The target was the putative protein-glutamate methylesterase/protein-glutamine glutaminase of Leptospira interrogans serogroup Icterohaemorrhagiae serovar Lai.

Target sequence: MNYEAIVIGVSAGGINAMKTILPTLPTQFGIPIVIVQHIGARSDGEWFRILEKLCNIKIKEAEEKEEIKSGMVYVAPPNYHLLIEKDKTFSFSIGERVNFSRPSIDVLFETASEVYEDKLIGVILTGANSDGAQGLKKIKENGGLAVVQDPLTAEIALMPRSAIEATSVDYVLSLEKIAELFIRLDQNNLEQR

Starting minibinder sequence: MTKEEAEKALAIARLMRDRLREIKRANGGINTRESDALVKELMKFLHKNLGDYAFDIFDMLMS

Co-folded model of the target and the binder:
Amino acid sequence: MNYEAIVIGVSAGGINAMKTILPTLPTQFGIPIVIVQHIGARSDGEWFRILEKLCNIKIKEAEEKEEIKSGMVYVAPPNYHLLIEKDKTFSFSIGERVNFSRPSIDVLFETASEVYEDKLIGVILTGANSDGAQGLKKIKENGGLAVVQDPLTAEIALMPRSAIEATSVDYVLSLEKIAELFIRLDQNNLEQR
Amino acid sequence: MTKEEAEKALAIARLMRDRLREIKRANGGINTRESDALVKELMKFLHKNLGDYAFDIFDMLMS
Repeated sequence: MNYEAIVIGVSAGGINAMKTILPTLPTQFGIPIVIVQHIGARSDGEWFRILEKLCNIKIKEAEEKEEIKSGMVYVAPPNYHLLIEKDKTFSFSIGERVNFSRPSIDVLFETASEVYEDKLIGVILTGANSDGAQGLKKIKENGGLAVVQDPLTAEIALMPRSAIEATSVDYVLSLEKIAELFIRLDQNNLEQR
Repeated sequence: MTKEEAEKALAIARLMRDRLREIKRANGGINTRESDALVKELMKFLHKNLGDYAFDIFDMLMS
């Protein structure tokens, strides 16, 4: 299976979780990654800057109408929903909060799922609400891969446990094993070219 | 919201955080359905009372 995108949903504990996963990705890692980290409306959106310094790949805030490129990590800006459009560009929405959240993981996952279908990897990590569970279910319904952090290893288990209850999940793994999975799937893409 | 209202909300949130730590400690440091339920109630409380700051305050309380 060739995967074209990874979408990640995180909340409380998310920065530490991403510090375990993203720095392990090699410079030539090809699958684009799009992240919703729950943040407050008044956040300056700079939470990822220290994380980027630890990584071999670039991390940037997503911009409206920007093309989603291989080898990039994109993060949702504060106070907007981040959507993926059919032409694989980003758009923003100021619609109602979803699960008390804007950006919402469900909104990213649902719109990404309609675009990437069975070539999408959906990932839910540590977090303090159930946002993302319905989006991950939608990803599974459209043939995508569902990956959840093992709740026993999560700083806050509510989000991963809610996801496991909402749908059948393909992988329930520690953060380190999720990182290994990403690298293996990216290598599989290269071998199948 | 007044300073006094914010201080009361934070005091309640700290009590909920302390209870959450107690539940987790009693269960070998792992998360349980009981601790998950309390996390859900804490986040609901923070959103209702502290709005835009809820995620930031939760992170501060758990740090």

All structures here were computed models, and the binding outcomes drawn from them were predictions rather than measurements.

## Step 1: Y53S

The binder's Y53, in helix 3, rested against the target's R42 and was mutated to serine. The modelled interface after Y53S was plausibly as stable as before.

S53 kept no lasting contact with the target, and the binder's R33 lost its salt bridge to target E165. Meanwhile, binder F55 reached target N129, and binder D56 hydrogen-bonded to the backbone of target G40. These gains may have offset the losses. The starting design remained the template, the best design so far and the basis for the next mutation.

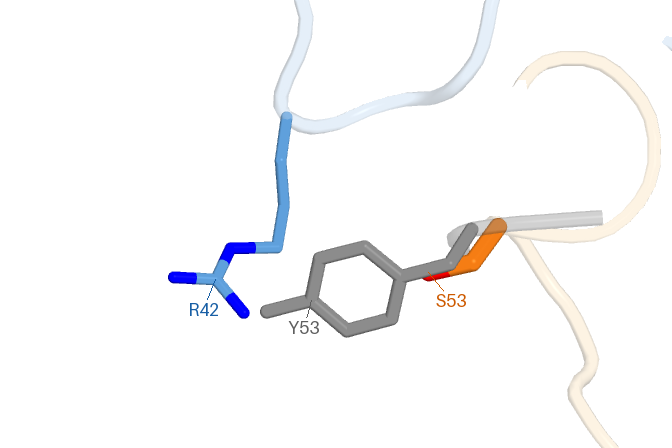
Y53S beside target R42, with the old side chain in gray, the new one in orange and the target in blue. Throughout, dashed lines are the polar contacts of just the one model drawn; some don't hold up in repeat predictions, and the text doesn't count them.

## Step 2: V39Q

V39, in binder helix 2, sat among the target's A128, I156 and L158. With glutamine introduced there, the predicted verdict for binding was a large impairment.

The variant could not be placed reliably on the target, so its contacts were unknown. The likely problem was a longer, polar side chain in a nonpolar patch, where an amide would shed water without finding good hydrogen-bond partners. Valine stayed.

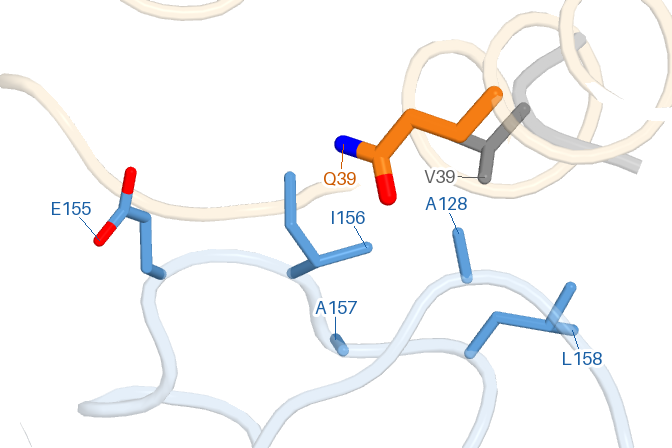
V39Q with target A128, E155, I156, A157 and L158.

## Step 3: K40Y

The binder's K40, also in helix 2, lay against target L158 and was changed to tyrosine. Against the template, K40Y likely tied on predicted binding.

Y40 still met L158, and the binder's R33 and D36 both settled against target R161, in R33's case bringing two positive charges close. A ring apparently covered the leucine about as well as lysine's hydrocarbon stem had. The mutation was not kept.

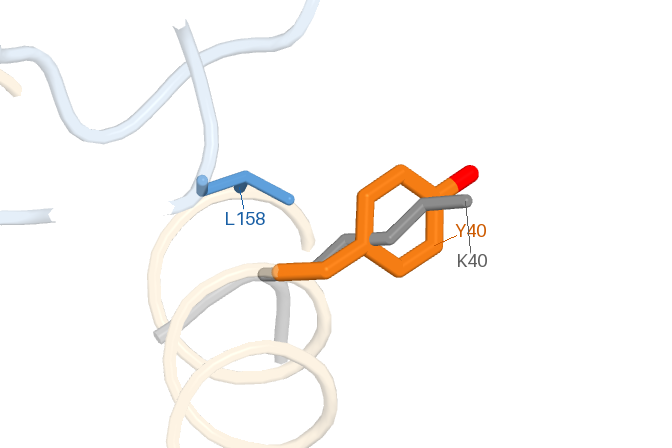
K40Y next to target L158.

## Step 4: N27H and K40E

N27, in binder helix 1, had no regular partner on the target and became histidine, while K40, against target L158, became glutamate. Adding the pair was expected to leave binding about the same.

H27 stayed out of the interface, and E40 preserved the L158 contact. Binder N31 gained a hydrogen bond to the backbone of target E155, binder K44 met target F100, and binder R33 drew near the like-charged target R161. Packing against L158 thus seemed possible with either charge at position 40. The template did not change.

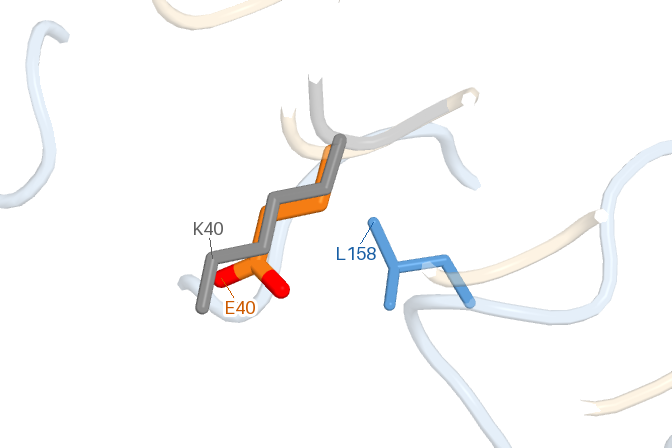
K40E alongside target L158.

## Step 5: H47Y and F55Q

H47, in binder helix 2, touched target F100, and F55, in helix 3, lay against target H38, I39 and S101. The variant carrying H47Y and F55Q was assessed as an impaired binder in the prediction.

Y47 retained F100 and added a hydrogen bond to target N129, but Q55 held on to H38 alone. Losing the phenyl ring's broad contact with the target loops was a plausible cost, although this step could not apportion blame between the mutations. Both were dropped.

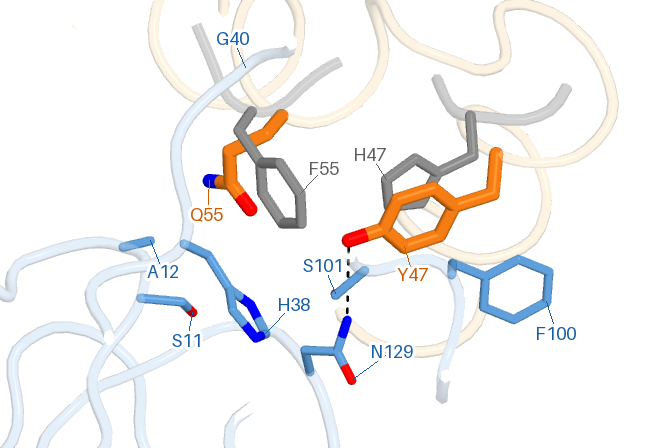
F55Q and H47Y among target residues including H38, G40, F100, S101 and N129.

## Step 6: N31D and K40E

N31, in the binder loop before helix 2, touched target A157 and hydrogen-bonded to the backbone of target A154. It became aspartate, and K40, on target L158, again became glutamate. The modelled interface after both mutations was plausibly far more stable.

D31 stayed against A157, now hydrogen-bonding to that residue's backbone, and also formed a backbone hydrogen bond with target R161. E40 remained on L158. Elsewhere, binder K44 gained target F100 and binder D36 lost its contact with A157.

A carboxylate is a good acceptor for backbone NH groups, so aspartate may have anchored the loop better, and added negative charge may have suited the surroundings of R161. The tie in step 4 suggested that K40E was insufficient by itself, without excluding a contribution. Both mutations entered the template.

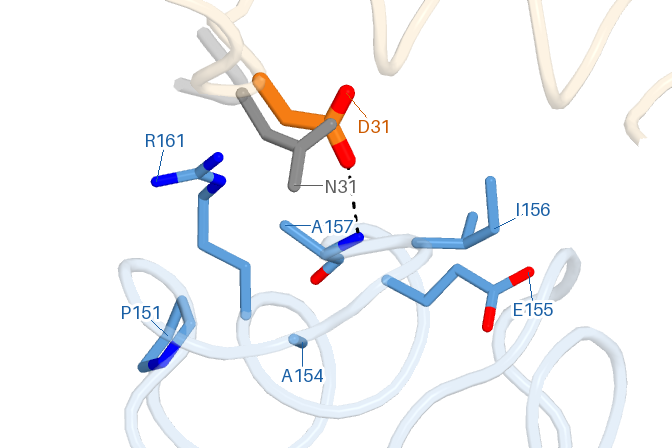
N31D with target P151, A154, E155, I156, A157 and R161.

## Step 7: R33K

In the new template, R33 of binder helix 2 formed a salt bridge with target E165 while pressing against the similarly charged target R161. With lysine in its place, the computed verdict for binding was essentially no change.

K33 kept the salt bridge and cleared R161, while binder Y53 lost a hydrogen bond to target R42. Any relief from repulsion may have been balanced by the lost contacts. Arginine was retained.

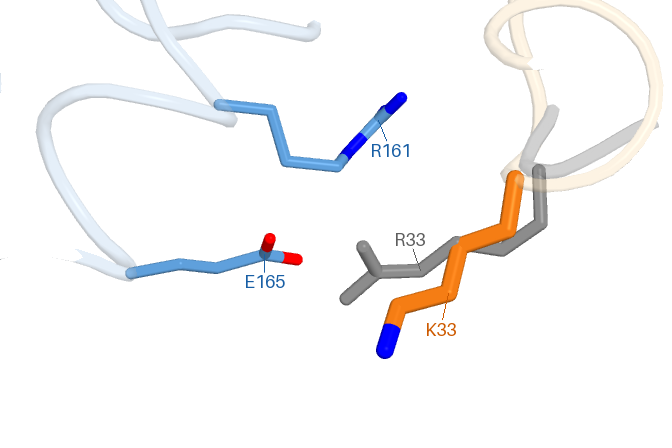
R33K near target R161 and E165.

## Step 8: D59P

D59, near the end of binder helix 3, only grazed target A12 and was mutated to proline. Against the template, D59P likely won on predicted binding.

P59 made no persistent target contact, but residues earlier in its helix shifted. Binder D52 left target R42 to lie against G40 and hydrogen-bond to the backbone of A41, and binder F55 gained target S101. Proline usually disrupts helices, yet this close to the chain's end it may have adjusted how helix 3 met the target loops. D59P was carried forward.

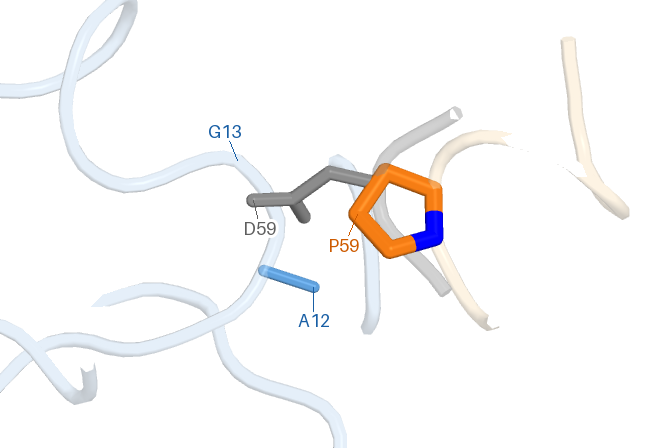
D59P with target A12 and G13.

## Step 9: V39F

The binder's V39, now touching target A128 and L158, was replaced by phenylalanine. Adding V39F was expected to make binding much weaker.

F39 contacted A128 and I156 but no longer L158. Over in helix 3, binder D52 lost its recently acquired contacts with target G40 and A41. The ring was probably too large for the space and disturbed the binder's seating. Taken with V39Q, this suggested that the site needed a side chain both compact and nonpolar. The template kept V39.

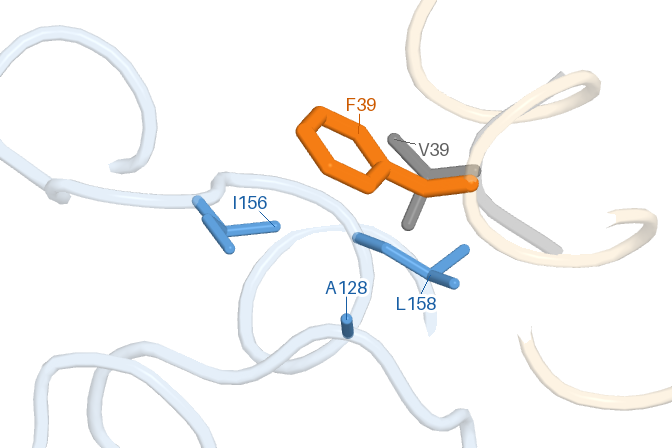
V39F among target A128, I156 and L158.

## Step 10: R33K

Lysine was tried at binder position 33 again, this time in the template containing P59, where R33's only contact was the salt bridge to target E165. The prediction classed this variant as an equivalent binder.

K33 made the same bridge. Binder D36 gained packing against target R161, while binder Y53 and F55 lost target R42 and S101, respectively. The two flexible, positive side chains appeared interchangeable, and the template stood.

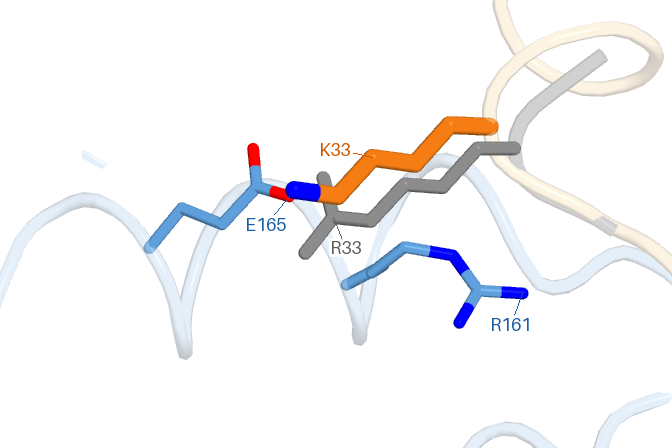
R33K shown with target R161 and E165.

## Step 11: R33W

The binder's R33, still paired with target E165, was next mutated to tryptophan. The modelled interface after R33W was plausibly far less stable.

W33 merely brushed E165, and binder E40 came away from target L158, although binder D36 and F55 gained packing against target R161 and F100, respectively. The salt bridge was gone, but that alone need not have caused the drop. A bulky, rigid ring may have fitted poorly at this charged site and unsettled helix 2. The mutation was discarded.

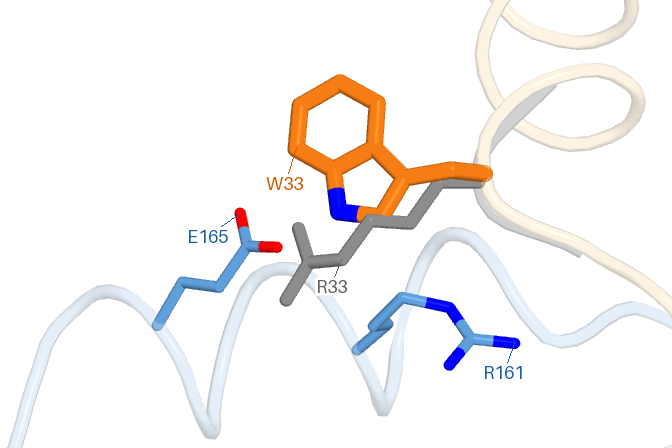
R33W beside target R161 and E165.

## Step 12: E40K

The binder's E40, lying on target L158, was returned to the original lysine. With E40K introduced, the predicted verdict for binding was impairment.

K40 still touched L158, so charge seemed a likelier cause than packing. Binder R33 also moved close to the positive target R161, and binder D36 packed against that arginine. An acid may have provided a better charge balance in this region. This reversal isolated a benefit of E40 in the current template, though none had been apparent alongside N27H in step 4. Glutamate stayed.

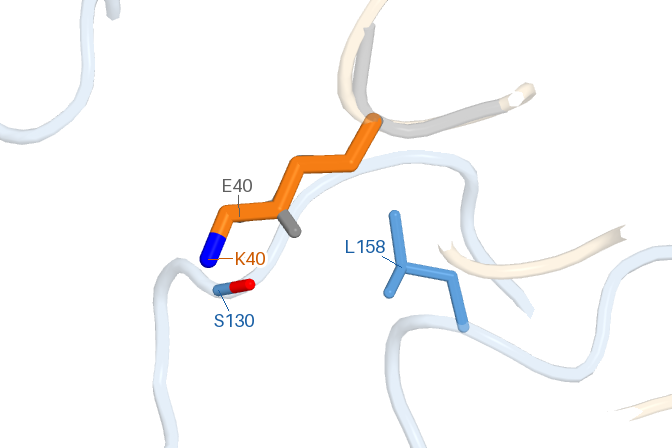
E40K with target S130 and L158.

## Step 13: R33Y and F55R

Tyrosine replaced binder R33, the partner of target E165, and arginine replaced binder F55, which rested on target H38, I39 and S101. Against the template, the pair likely lost on predicted binding, and by a wide margin.

No dependable bound arrangement emerged, leaving no contacts to interpret. An aromatic ring at 33 recalled R33W, and a charge at 55 could have been costly to bury where a phenyl ring had fitted. Either or both could have been responsible, and neither was kept.

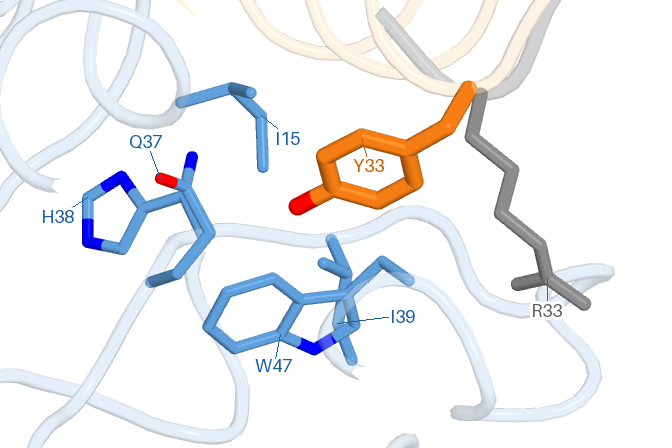
R33Y, with the old binder superimposed on the new pose and target I15, Q37, H38, I39 and W47 drawn.

## Step 14: L50F

L50, at the end of binder helix 2, had no sustained contact with the target and became phenylalanine. Adding L50F was expected to make binding tighter.

F50 did not engage the target either, and no contacts changed elsewhere, so the interface offered no explanation. The larger side chain might have improved packing between the binder's own helices, but that was conjecture. L50F joined the template.

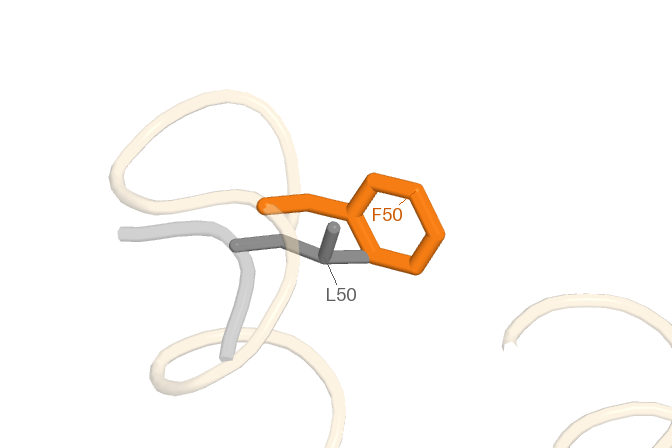
L50F, with no target residue near enough to be drawn.

## Step 15: H47Y

The binder's H47, against target F100, was mutated to tyrosine, this time alone. The computed assessment of the variant was an impaired binder.

Y47 still met F100, without the hydrogen bond to target N129 seen in step 5. Binder V39 traded target L158 for I156, binder K24 gained a hydrogen bond to the backbone of target E155, and binder D52 packed against target A41. The larger ring may have nudged helix 2 out of its preferred position. The result also meant that the loss in step 5 could not be assigned to F55Q alone. Histidine was retained.

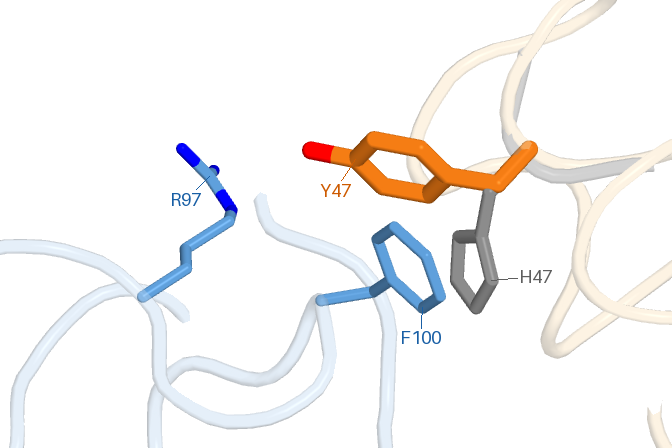
H47Y near target R97 and F100.

## Step 16: R33E

Binder R33, now leaning on target R161 as well as bridging to E165, had its charge reversed by mutation to glutamate. The modelled interface after R33E was plausibly about as stable as before.

E33 lost both interactions and sat near the like-charged E165. The salt bridge therefore seemed dispensable, perhaps because an acid also removed repulsion from R161. This made bulk or shape a better explanation for R33W than loss of charge. The template was unchanged.

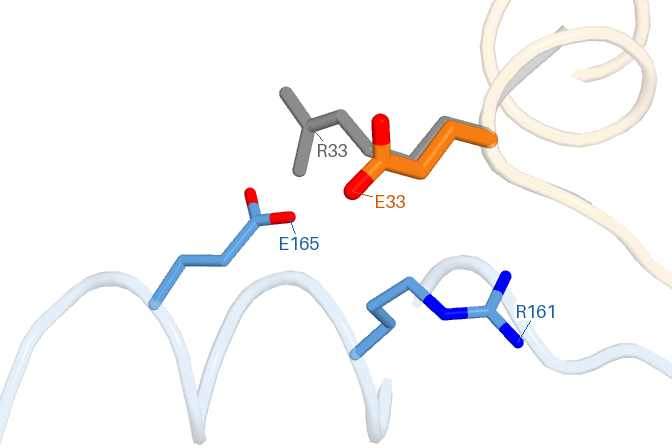
R33E next to target R161 and E165.

## Step 17: D31L and R33K

Binder D31 touched target A157 and made backbone-mediated hydrogen bonds with A157 and R161, while binder R33 contacted target R161 and E165. With D31L and R33K introduced together, the predicted verdict for binding was impairment.

K33 preserved arginine's contacts, whereas L31 lost the hydrogen bonds and only skimmed target I156 and R161. Binder D36 also lost its hydrogen bond to the backbone of target L158. Since R33K had been neutral in earlier templates, the probable cause was leucine, whose side chain cannot hydrogen-bond. Neither mutation was adopted.

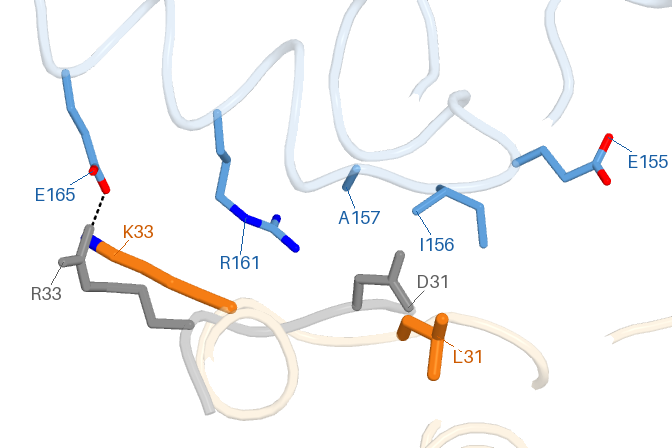
D31L and R33K with target E155, I156, A157, R161 and E165.

## Step 18: T32M and K44Q

T32, in the binder loop, lightly touched target R161 and became methionine. K44, in helix 2, lay against target F100 and became glutamine. Against the template, this combination likely lost on predicted binding.

M32 made a backbone hydrogen bond with R161, and Q44 stayed on F100. Binder K24 and D31 gained contacts with target E155 and I156, respectively, but binder D36 lost its bond to the target L158 backbone and binder R33 approached the charge of R161. A disturbed loop, or the loss of lysine's charge beside an aromatic ring, could have been responsible, but the mutations were never separated. Both were left out.

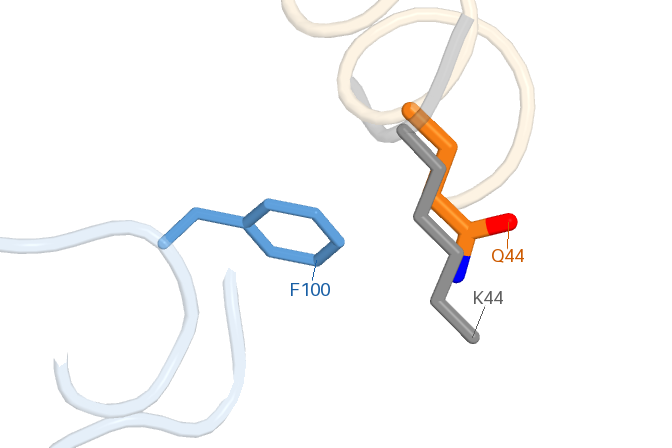
K44Q beside target F100.

## The resulting design

The best design was the template established in step 14, carrying N31D, K40E, L50F and D59P. It was predicted to bind far better than the starting design, and its interface was modelled with confidence.

Final sequence: MTKEEAEKALAIARLMRDRLREIKRANGGIDTRESDALVEELMKFLHKNFGDYAFDIFPMLMS

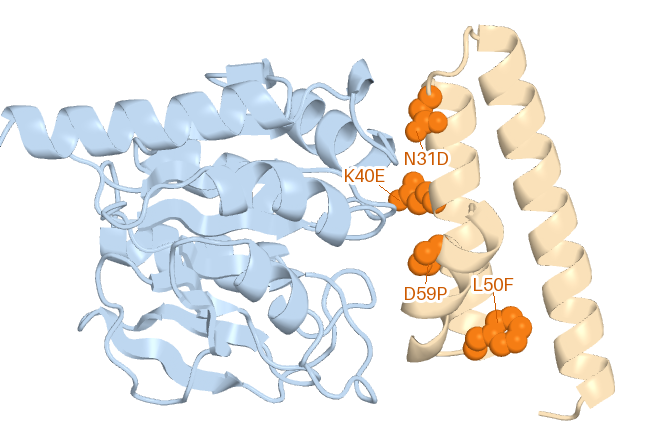
The whole final complex, with the target in pale blue, the binder in pale orange and the side chains that differ from the start as orange spheres.

## What the predictions favored

Around target A157, L158 and R161, the predictions favored acidic binder residues. D31 hydrogen-bonded to the target backbone, D36 did likewise while bridging to R161, and E40 outperformed lysine in the later template. Beside them, binder position 39 called for a small nonpolar side chain against target A128 and L158.

At target F100, histidine was preferred to tyrosine at binder position 47, with K44 alongside. In helix 3, F55 covered target H38, I39, G40 and S101. An aromatic residue looked safest there, although its replacements were tested only in pairs. Binder M43 and F58 supplied nonpolar contacts around target A128, and binder D52 bridged to target R97, but like D36 they were never mutated. F50 and P59 improved predicted binding without steady target contacts, while serine was tolerated at 53 and arginine, lysine or glutamate served about equally at 33.

The clearest things to avoid were polarity or bulk at binder position 39 and tryptophan at 33, followed by tyrosine at 47, a return to lysine at 40 and, probably, a nonpolar side chain at 31.